Designing a minibinder against a thermonuclease family protein

The binder covers a short stretch of helices and loops on a thermonuclease family protein from Comamonas jiangduensis, a surface that mixes nonpolar side chains with lysine and arginine. Every structure and binding outcome here comes from prediction, and none from an assay.

Target sequence: MKKQIGFLLLSVLIVGNGYAGERYYVQKVKDGDTIIVSKLGNNRAEMLEVRLSDIDAPETTKGKRRPGQPYSRMATNALAAEVLNKEVELRCYGLDRNQRSICHVYAEGEDVGLKLVEAGLAWAATYNMKFVRNLKTVPAEQLAKSARRGLWADTSEPIAPWIWRRECWGEGRC

Starting binder: MSEEEREIMIALLQLLAKAQDSGDDGNDELIEALRKIIYKLMQQYDPDDIASVFDEADDYDDDD

Structure prediction before any mutation:
Amino acid sequence: MKKQIGFLLLSVLIVGNGYAGERYYVQKVKDGDTIIVSKLGNNRAEMLEVRLSDIDAPETTKGKRRPGQPYSRMATNALAAEVLNKEVELRCYGLDRNQRSICHVYAEGEDVGLKLVEAGLAWAATYNMKFVRNLKTVPAEQLAKSARRGLWADTSEPIAPWIWRRECWGEGRC
Amino acid sequence: MSEEEREIMIALLQLLAKAQDSGDDGNDELIEALRKIIYKLMQQYDPDDIASVFDEADDYDDDD
């Protein structure tokens, strides 16, 4: 619970620390696992690029040598439906090598990354378990696959984004 | 999945949760090891059973 009786005085309540997460406005959804946010009630000067924790979404096209994967638009649109132009709560864990904040993103109390996996629109990032902070993501993916949701609806096995990056983007086998 | 296997998994999940919530910077290696162990154990069971373990682990904390 919020044991911030004394904290409600001014400093932390004003900024919102010791918190369930800071509140942000989602300005843009870049792809199925990346959003751009600003602090509540602020403009672009305080923009933050957020990478959703735990999950890996189908890649969008990043250039001639980096073509996108099937379902990338569907994943992007689903994330946008959950968060675009809305307030979200972030819980952040640090930066990745691309200087993006790695966060859980909550819309109306629900982890949107987990919802994407449950819908079959992203993978659990199990290629490196340091990236999977919420282990519920693992059975969520397996259940989405069994139910043939989203990515899993086709008869062919969809290619995980970390394999797509290695084989298609890295080795030219698309 | 046996009742004993469920109890072990719940205990591991609860230990992981406590390590992650402690805020102790020295816990990073323990947290990663627990994630790997739990992930490998999950691969041995039906995902419906594993999902029910997560549900039970949440209720266990709330009950006491």

The binder has 64 residues, so higher numbers always belong to the target. Its second helix lies against M129, K130, L135 and V138, and its third against K136, P139, Q142 and L143. Each candidate is compared with the parent, the best design so far.

The first candidate carries D21E and A51M, and predicted affinity rises. Position 21 makes no lasting target contact. In the third helix, A51 only grazes P139 and L143, whereas M51 packs against both and reaches K136 and A140 as the pose shifts. The longer nonpolar side chain plausibly fills unused space, though the substitutions are not tested separately. This becomes the parent.

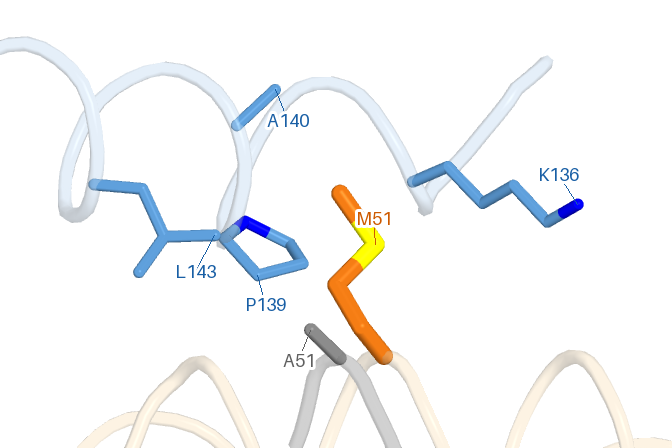
A51M beside target K136, P139, A140 and L143, with the old side chain gray, the new one orange and the target's residues blue. These views use one predicted model apiece and draw its polar contacts as dashes; only those that persist from model to model count as bonds in the text.

With L16V and P47F, the design ranks lower. Either residue at 16 merely brushes L135. P47 rests on P139, Q142 and L143, but the phenylalanine loses Q142. The binder moves, giving up its Q43 hydrogen bond to Q142 and M51's contact with A140. The ring may be too bulky here, and the parent stays.

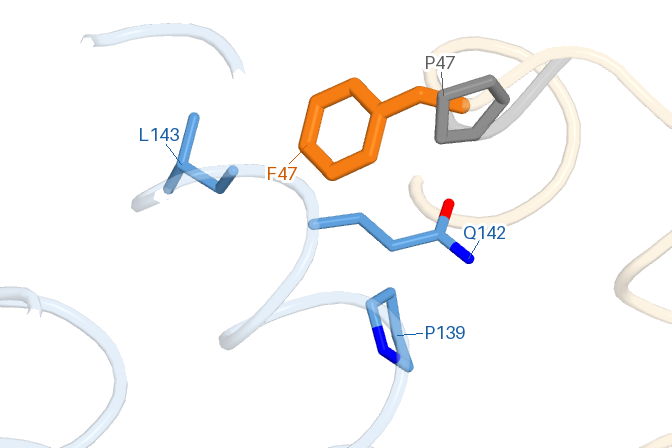
P47F near target P139, Q142 and L143, with the old binder laid onto the new pose.

F54L with D62A is predicted to boost binding. F54 touches L135 and K136, and leucine keeps both while adding P139, perhaps because it fits this nonpolar patch more closely than a flat ring. Position 62 has no steady contact before or after. Both substitutions are carried into the new parent.

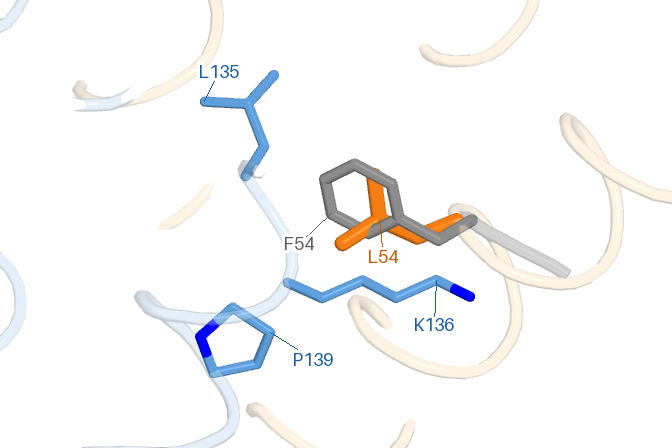
F54L with target L135, K136 and P139, the old binder overlaid on the new pose.

D48F and L54D come out far behind in the prediction. No reliable pose emerges, so only the old contacts can guide us. D48 hardly reaches L143, but L54 sits against L135, K136 and P139, where a carboxylate would probably shed water with too little compensation.

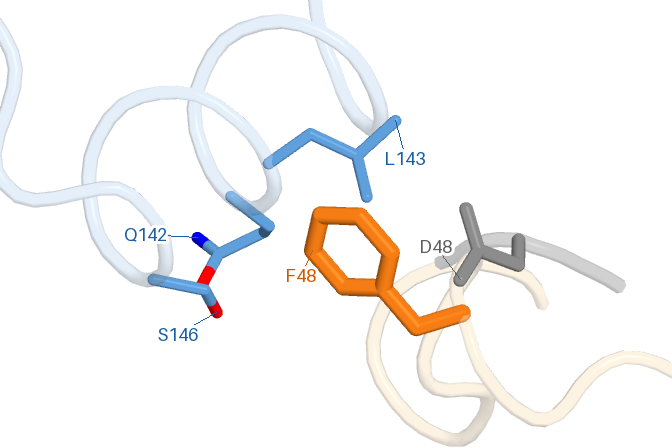
D48F near target Q142, L143 and S146, with the variant laid onto the parent's pose.

Predicted affinity falls with R35E and D64W. In the second helix, R35 lies along M129, V132 and R133 and hydrogen bonds to the K130 backbone. Glutamate removes the like-charge pairing with R133, but keeps only M129 and cannot donate that bond, which may matter more. W64, at the binder's tail, picks up the target's K3.

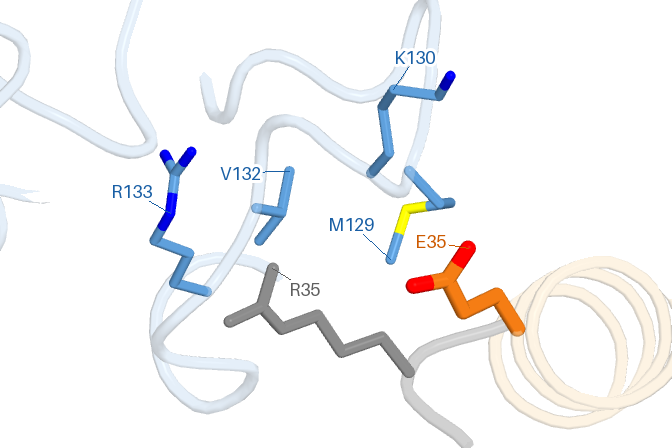
R35E among target M129, K130, V132 and R133.

The pair I50K and M51V is computed to be strongly unfavorable, and the binder cannot be placed with confidence. In the parent, both residues cover P139, with M51 extending to K136 and A140. A charge at 50 and a shorter, branched side chain at 51 could each spoil that packing.

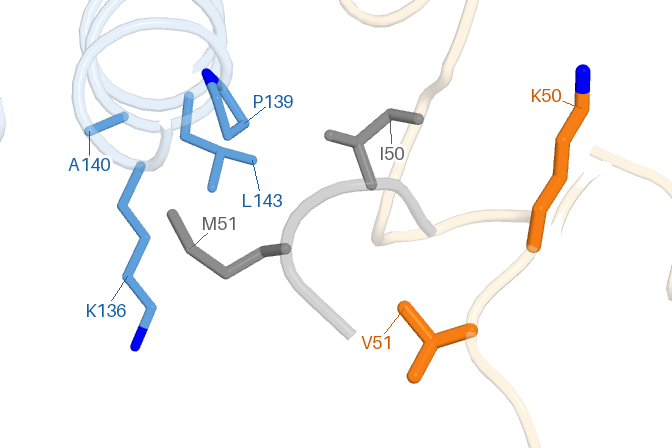
I50K and M51V by target K136, P139, A140 and L143, with the variant on the parent's pose.

A candidate with Y39L and D64F ranks far lower. Y39 spans T126, M129 and V138, whereas leucine touches M129 and L135, and the binder's R35 and K36 both slip off M129. Position 64 makes no stable contact. Nonpolar character alone seems a poor substitute for the ring's reach.

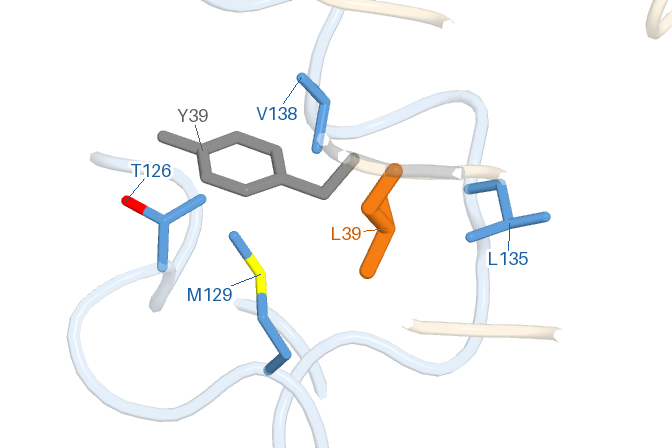
Y39L with target T126, M129, L135 and V138.

R35Y together with K36E is predicted to diminish binding. Y35 packs against M129, K130 and L135 but loses V132, R133 and the backbone hydrogen bond, while E36 lets go of M129. In the shifted pose the binder's E32 forms a salt bridge with K130, apparently too little to compensate.

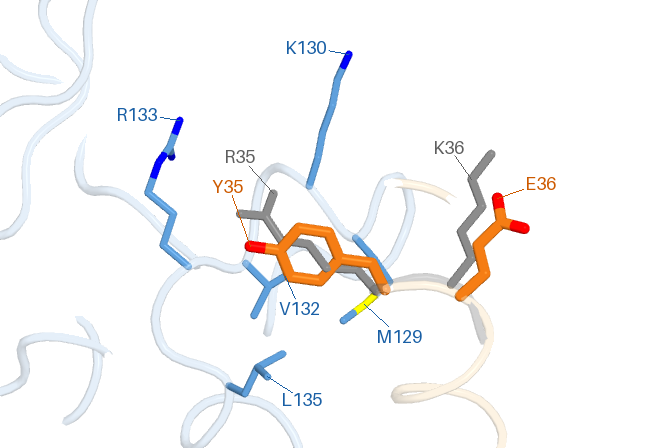
R35Y and K36E near target M129, K130, V132, R133 and L135.

For Y39Q with D64Q, predicted affinity falls sharply. Glutamine at 39 holds only M129, and position 64 again stays off the target. Both the polar and the aliphatic replacement thus lose T126 and V138, which suggests that a broad side chain is needed to bridge them.

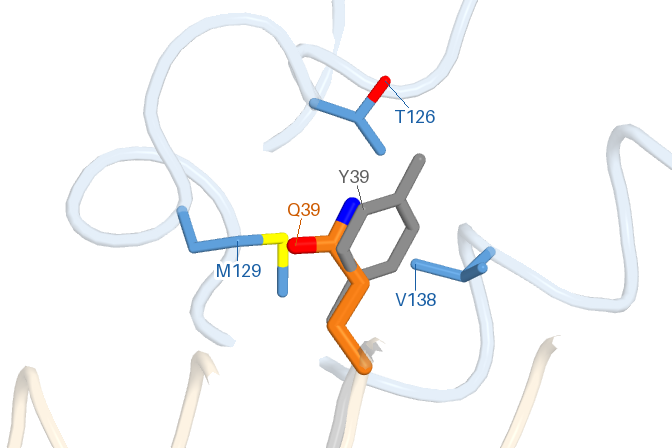
Y39Q beside target T126, M129 and V138.

Combining K36Y and L54D puts the design far behind in the prediction, with no trustworthy pose. The parent's K36 leans on M129, and its L54 on L135, K136 and P139. Aspartate at 54 has now accompanied this result with different partners, making it the likelier cause.

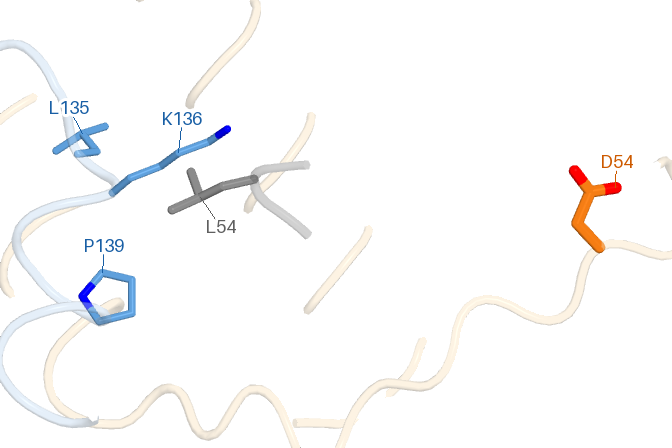
L54D by target L135, K136 and P139, with the variant placed on the parent's pose.

The candidate bearing L16I and L54Y ranks lower. Position 16 still just skims L135. Y54 touches K136 and hydrogen bonds to its backbone, but leaves L135 and P139. The binder shifts, and its D55 and D58 lose their salt bridges to K136. As with phenylalanine, a ring seems to fit less well than leucine.

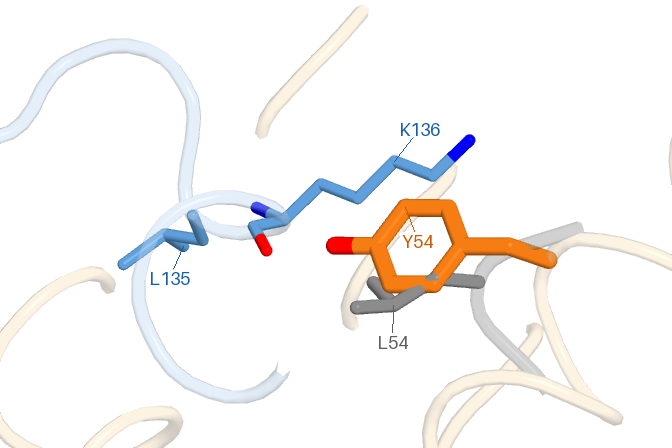
L54Y with target L135 and K136, the old binder laid onto the new pose.

E21D and D61V leave predicted affinity about the same, and the parent is kept. Neither position engages the target steadily. Since restoring D21 costs nothing evident, the first candidate's gain probably came from M51.

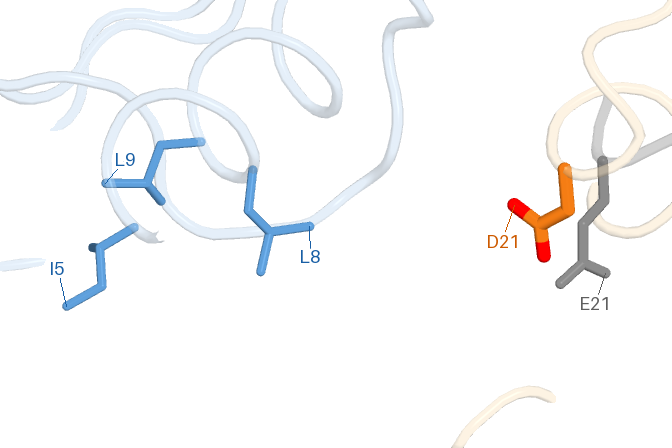
E21D with target residues I5, L8 and L9.

R35Y paired with M51L is computed to be unfavorable. Y35 touches M129 and K130, again without the backbone hydrogen bond. L51 keeps K136 and P139 but falls short of A140. Either loss could contribute.

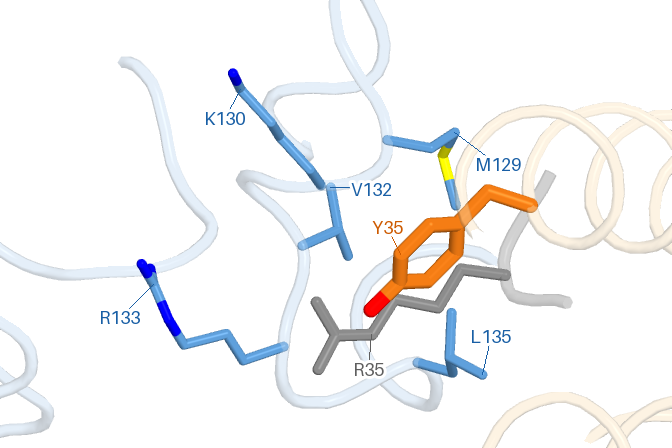
R35Y among target M129, K130, V132, R133 and L135.

M51N with L54Y is predicted to diminish binding greatly. N51 retains only P139 and Y54 only K136, and the repositioned binder loses the salt bridge from D58 to K136. The drop exceeds that of the earlier L54Y candidate, consistent with an added cost for a short polar residue at 51.

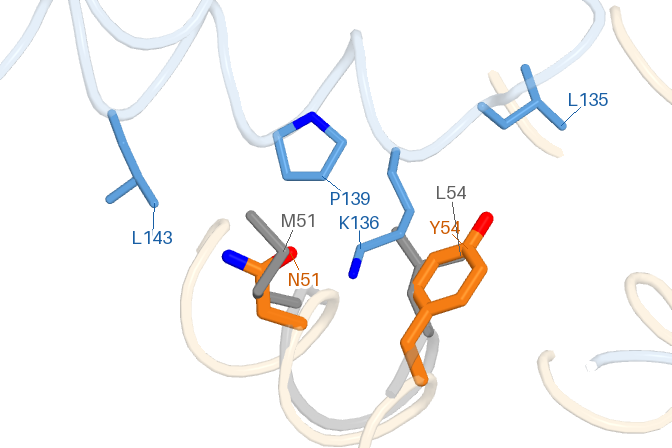
M51N and L54Y near target L135, K136, P139 and L143, the old binder overlaid on the new pose.

With E21V and D64W, the ranking hardly moves and the parent stands. V21 stays off the target, and W64 finds the target's K2 to no apparent benefit. This points to R35E as the source of the earlier loss with W64.

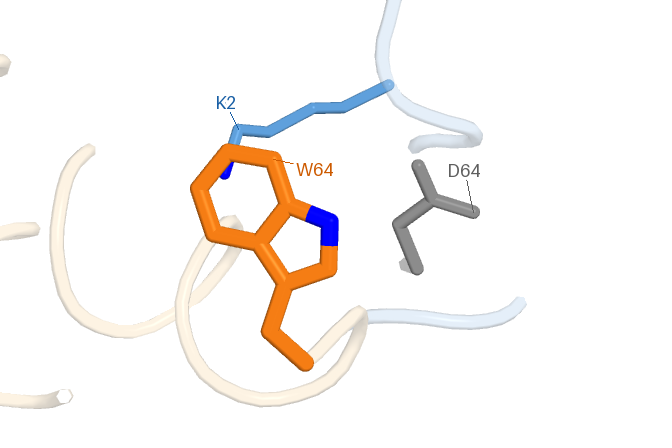
D64W beside the target's K2, with the old binder laid onto the new pose.

E32Q and R35K come out level with the parent in the prediction, and are not kept. Q32 still packs against K130 and adds a hydrogen bond to its backbone. K35 touches M129 and bonds to the backbone of M129 and V132. Lysine, like arginine, is a long, flexible donor, which may be what glutamate and tyrosine fail to supply.

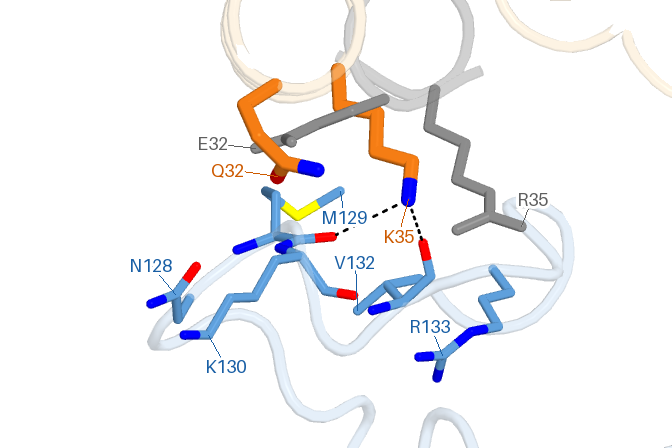
E32Q and R35K with target N128, M129, K130, V132 and R133.

Predicted binding is essentially unchanged by E21V and D58Y, so the parent remains. Position 21 is again out of contact. Y58 trades the salt bridge with K136 for packing on that lysine and a hydrogen bond to the L135 backbone, seemingly an even exchange.

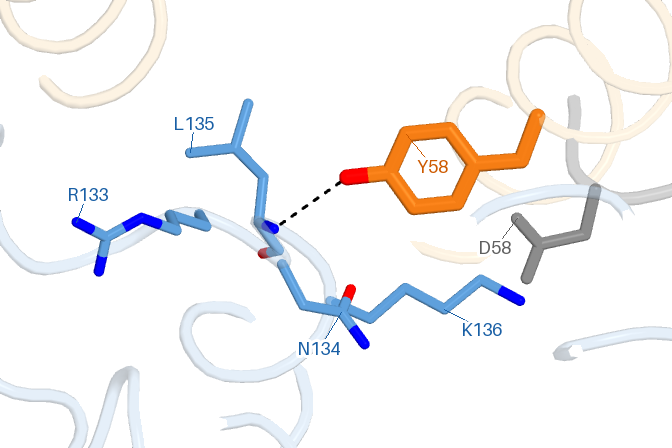
D58Y near target R133, N134, L135 and K136.

E21I and P47I rank far lower. I21 makes no lasting contact, while I47 keeps Q142 and L143 but loses P139. The pose changes, and M51 comes away from K136 and A140. Both larger replacements at 47 coincide with poorer M51 packing, so compact proline may help seat the third helix.

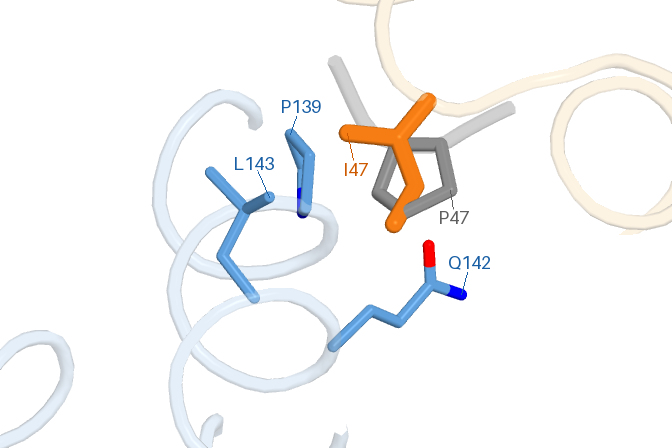
P47I with target P139, Q142 and L143.

E32D with M42E brings a steep fall in predicted affinity. The shorter D32 only grazes N128, M129 and K130, where E32 packed against K130. E42 still touches V138, as methionine did. The contacts alone explain little, but a charge against valine is plausibly costly.

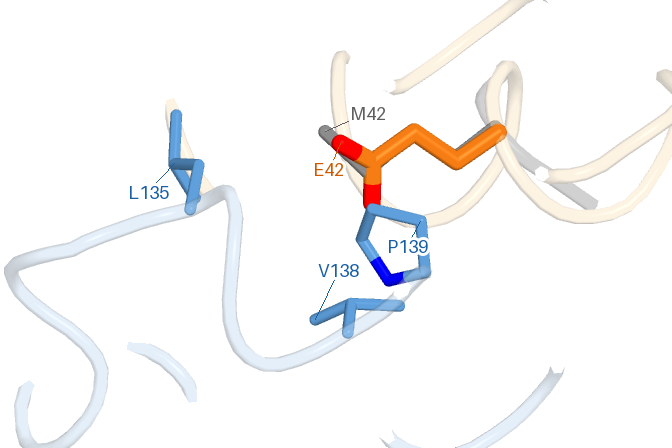
M42E beside target L135, V138 and P139.

The best design overall is the third candidate, carrying D21E, A51M, F54L and D62A. It ranks far higher than the start in predicted binding, and its modelled interface is confident.

Final binder: MSEEEREIMIALLQLLAKAQESGDDGNDELIEALRKIIYKLMQQYDPDDIMSVLDEADDYDADD

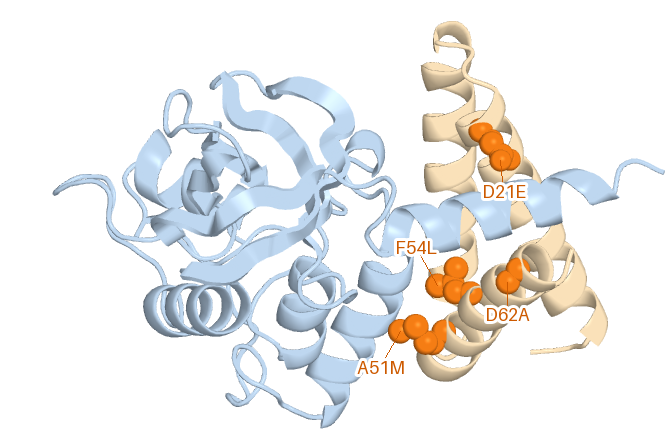
The whole final complex, with the target pale blue, the binder pale orange and the side chains that differ from the start as orange spheres.

The predictions favor close nonpolar packing around the target's L135, V138 and P139, supplied by the binder's I38, M42, I50, M51 and L54. Methionine's reach suits 51, leucine suits 54 better than a ring, and compact proline suits 47. Tyrosine at 39 spans T126, M129 and V138. Position 35 appears to need a long hydrogen bond donor for the target's backbone, even with R133 nearby. D55 and D58 pair with K136, although tyrosine is tolerated at 58.

The predictions weigh against charge at 42, 50 or 54, shorter side chains at 39 or 51, and bulk at 47, with the caution that every substitution came with a partner. Positions 21, 61 and 64 appear to offer little to gain.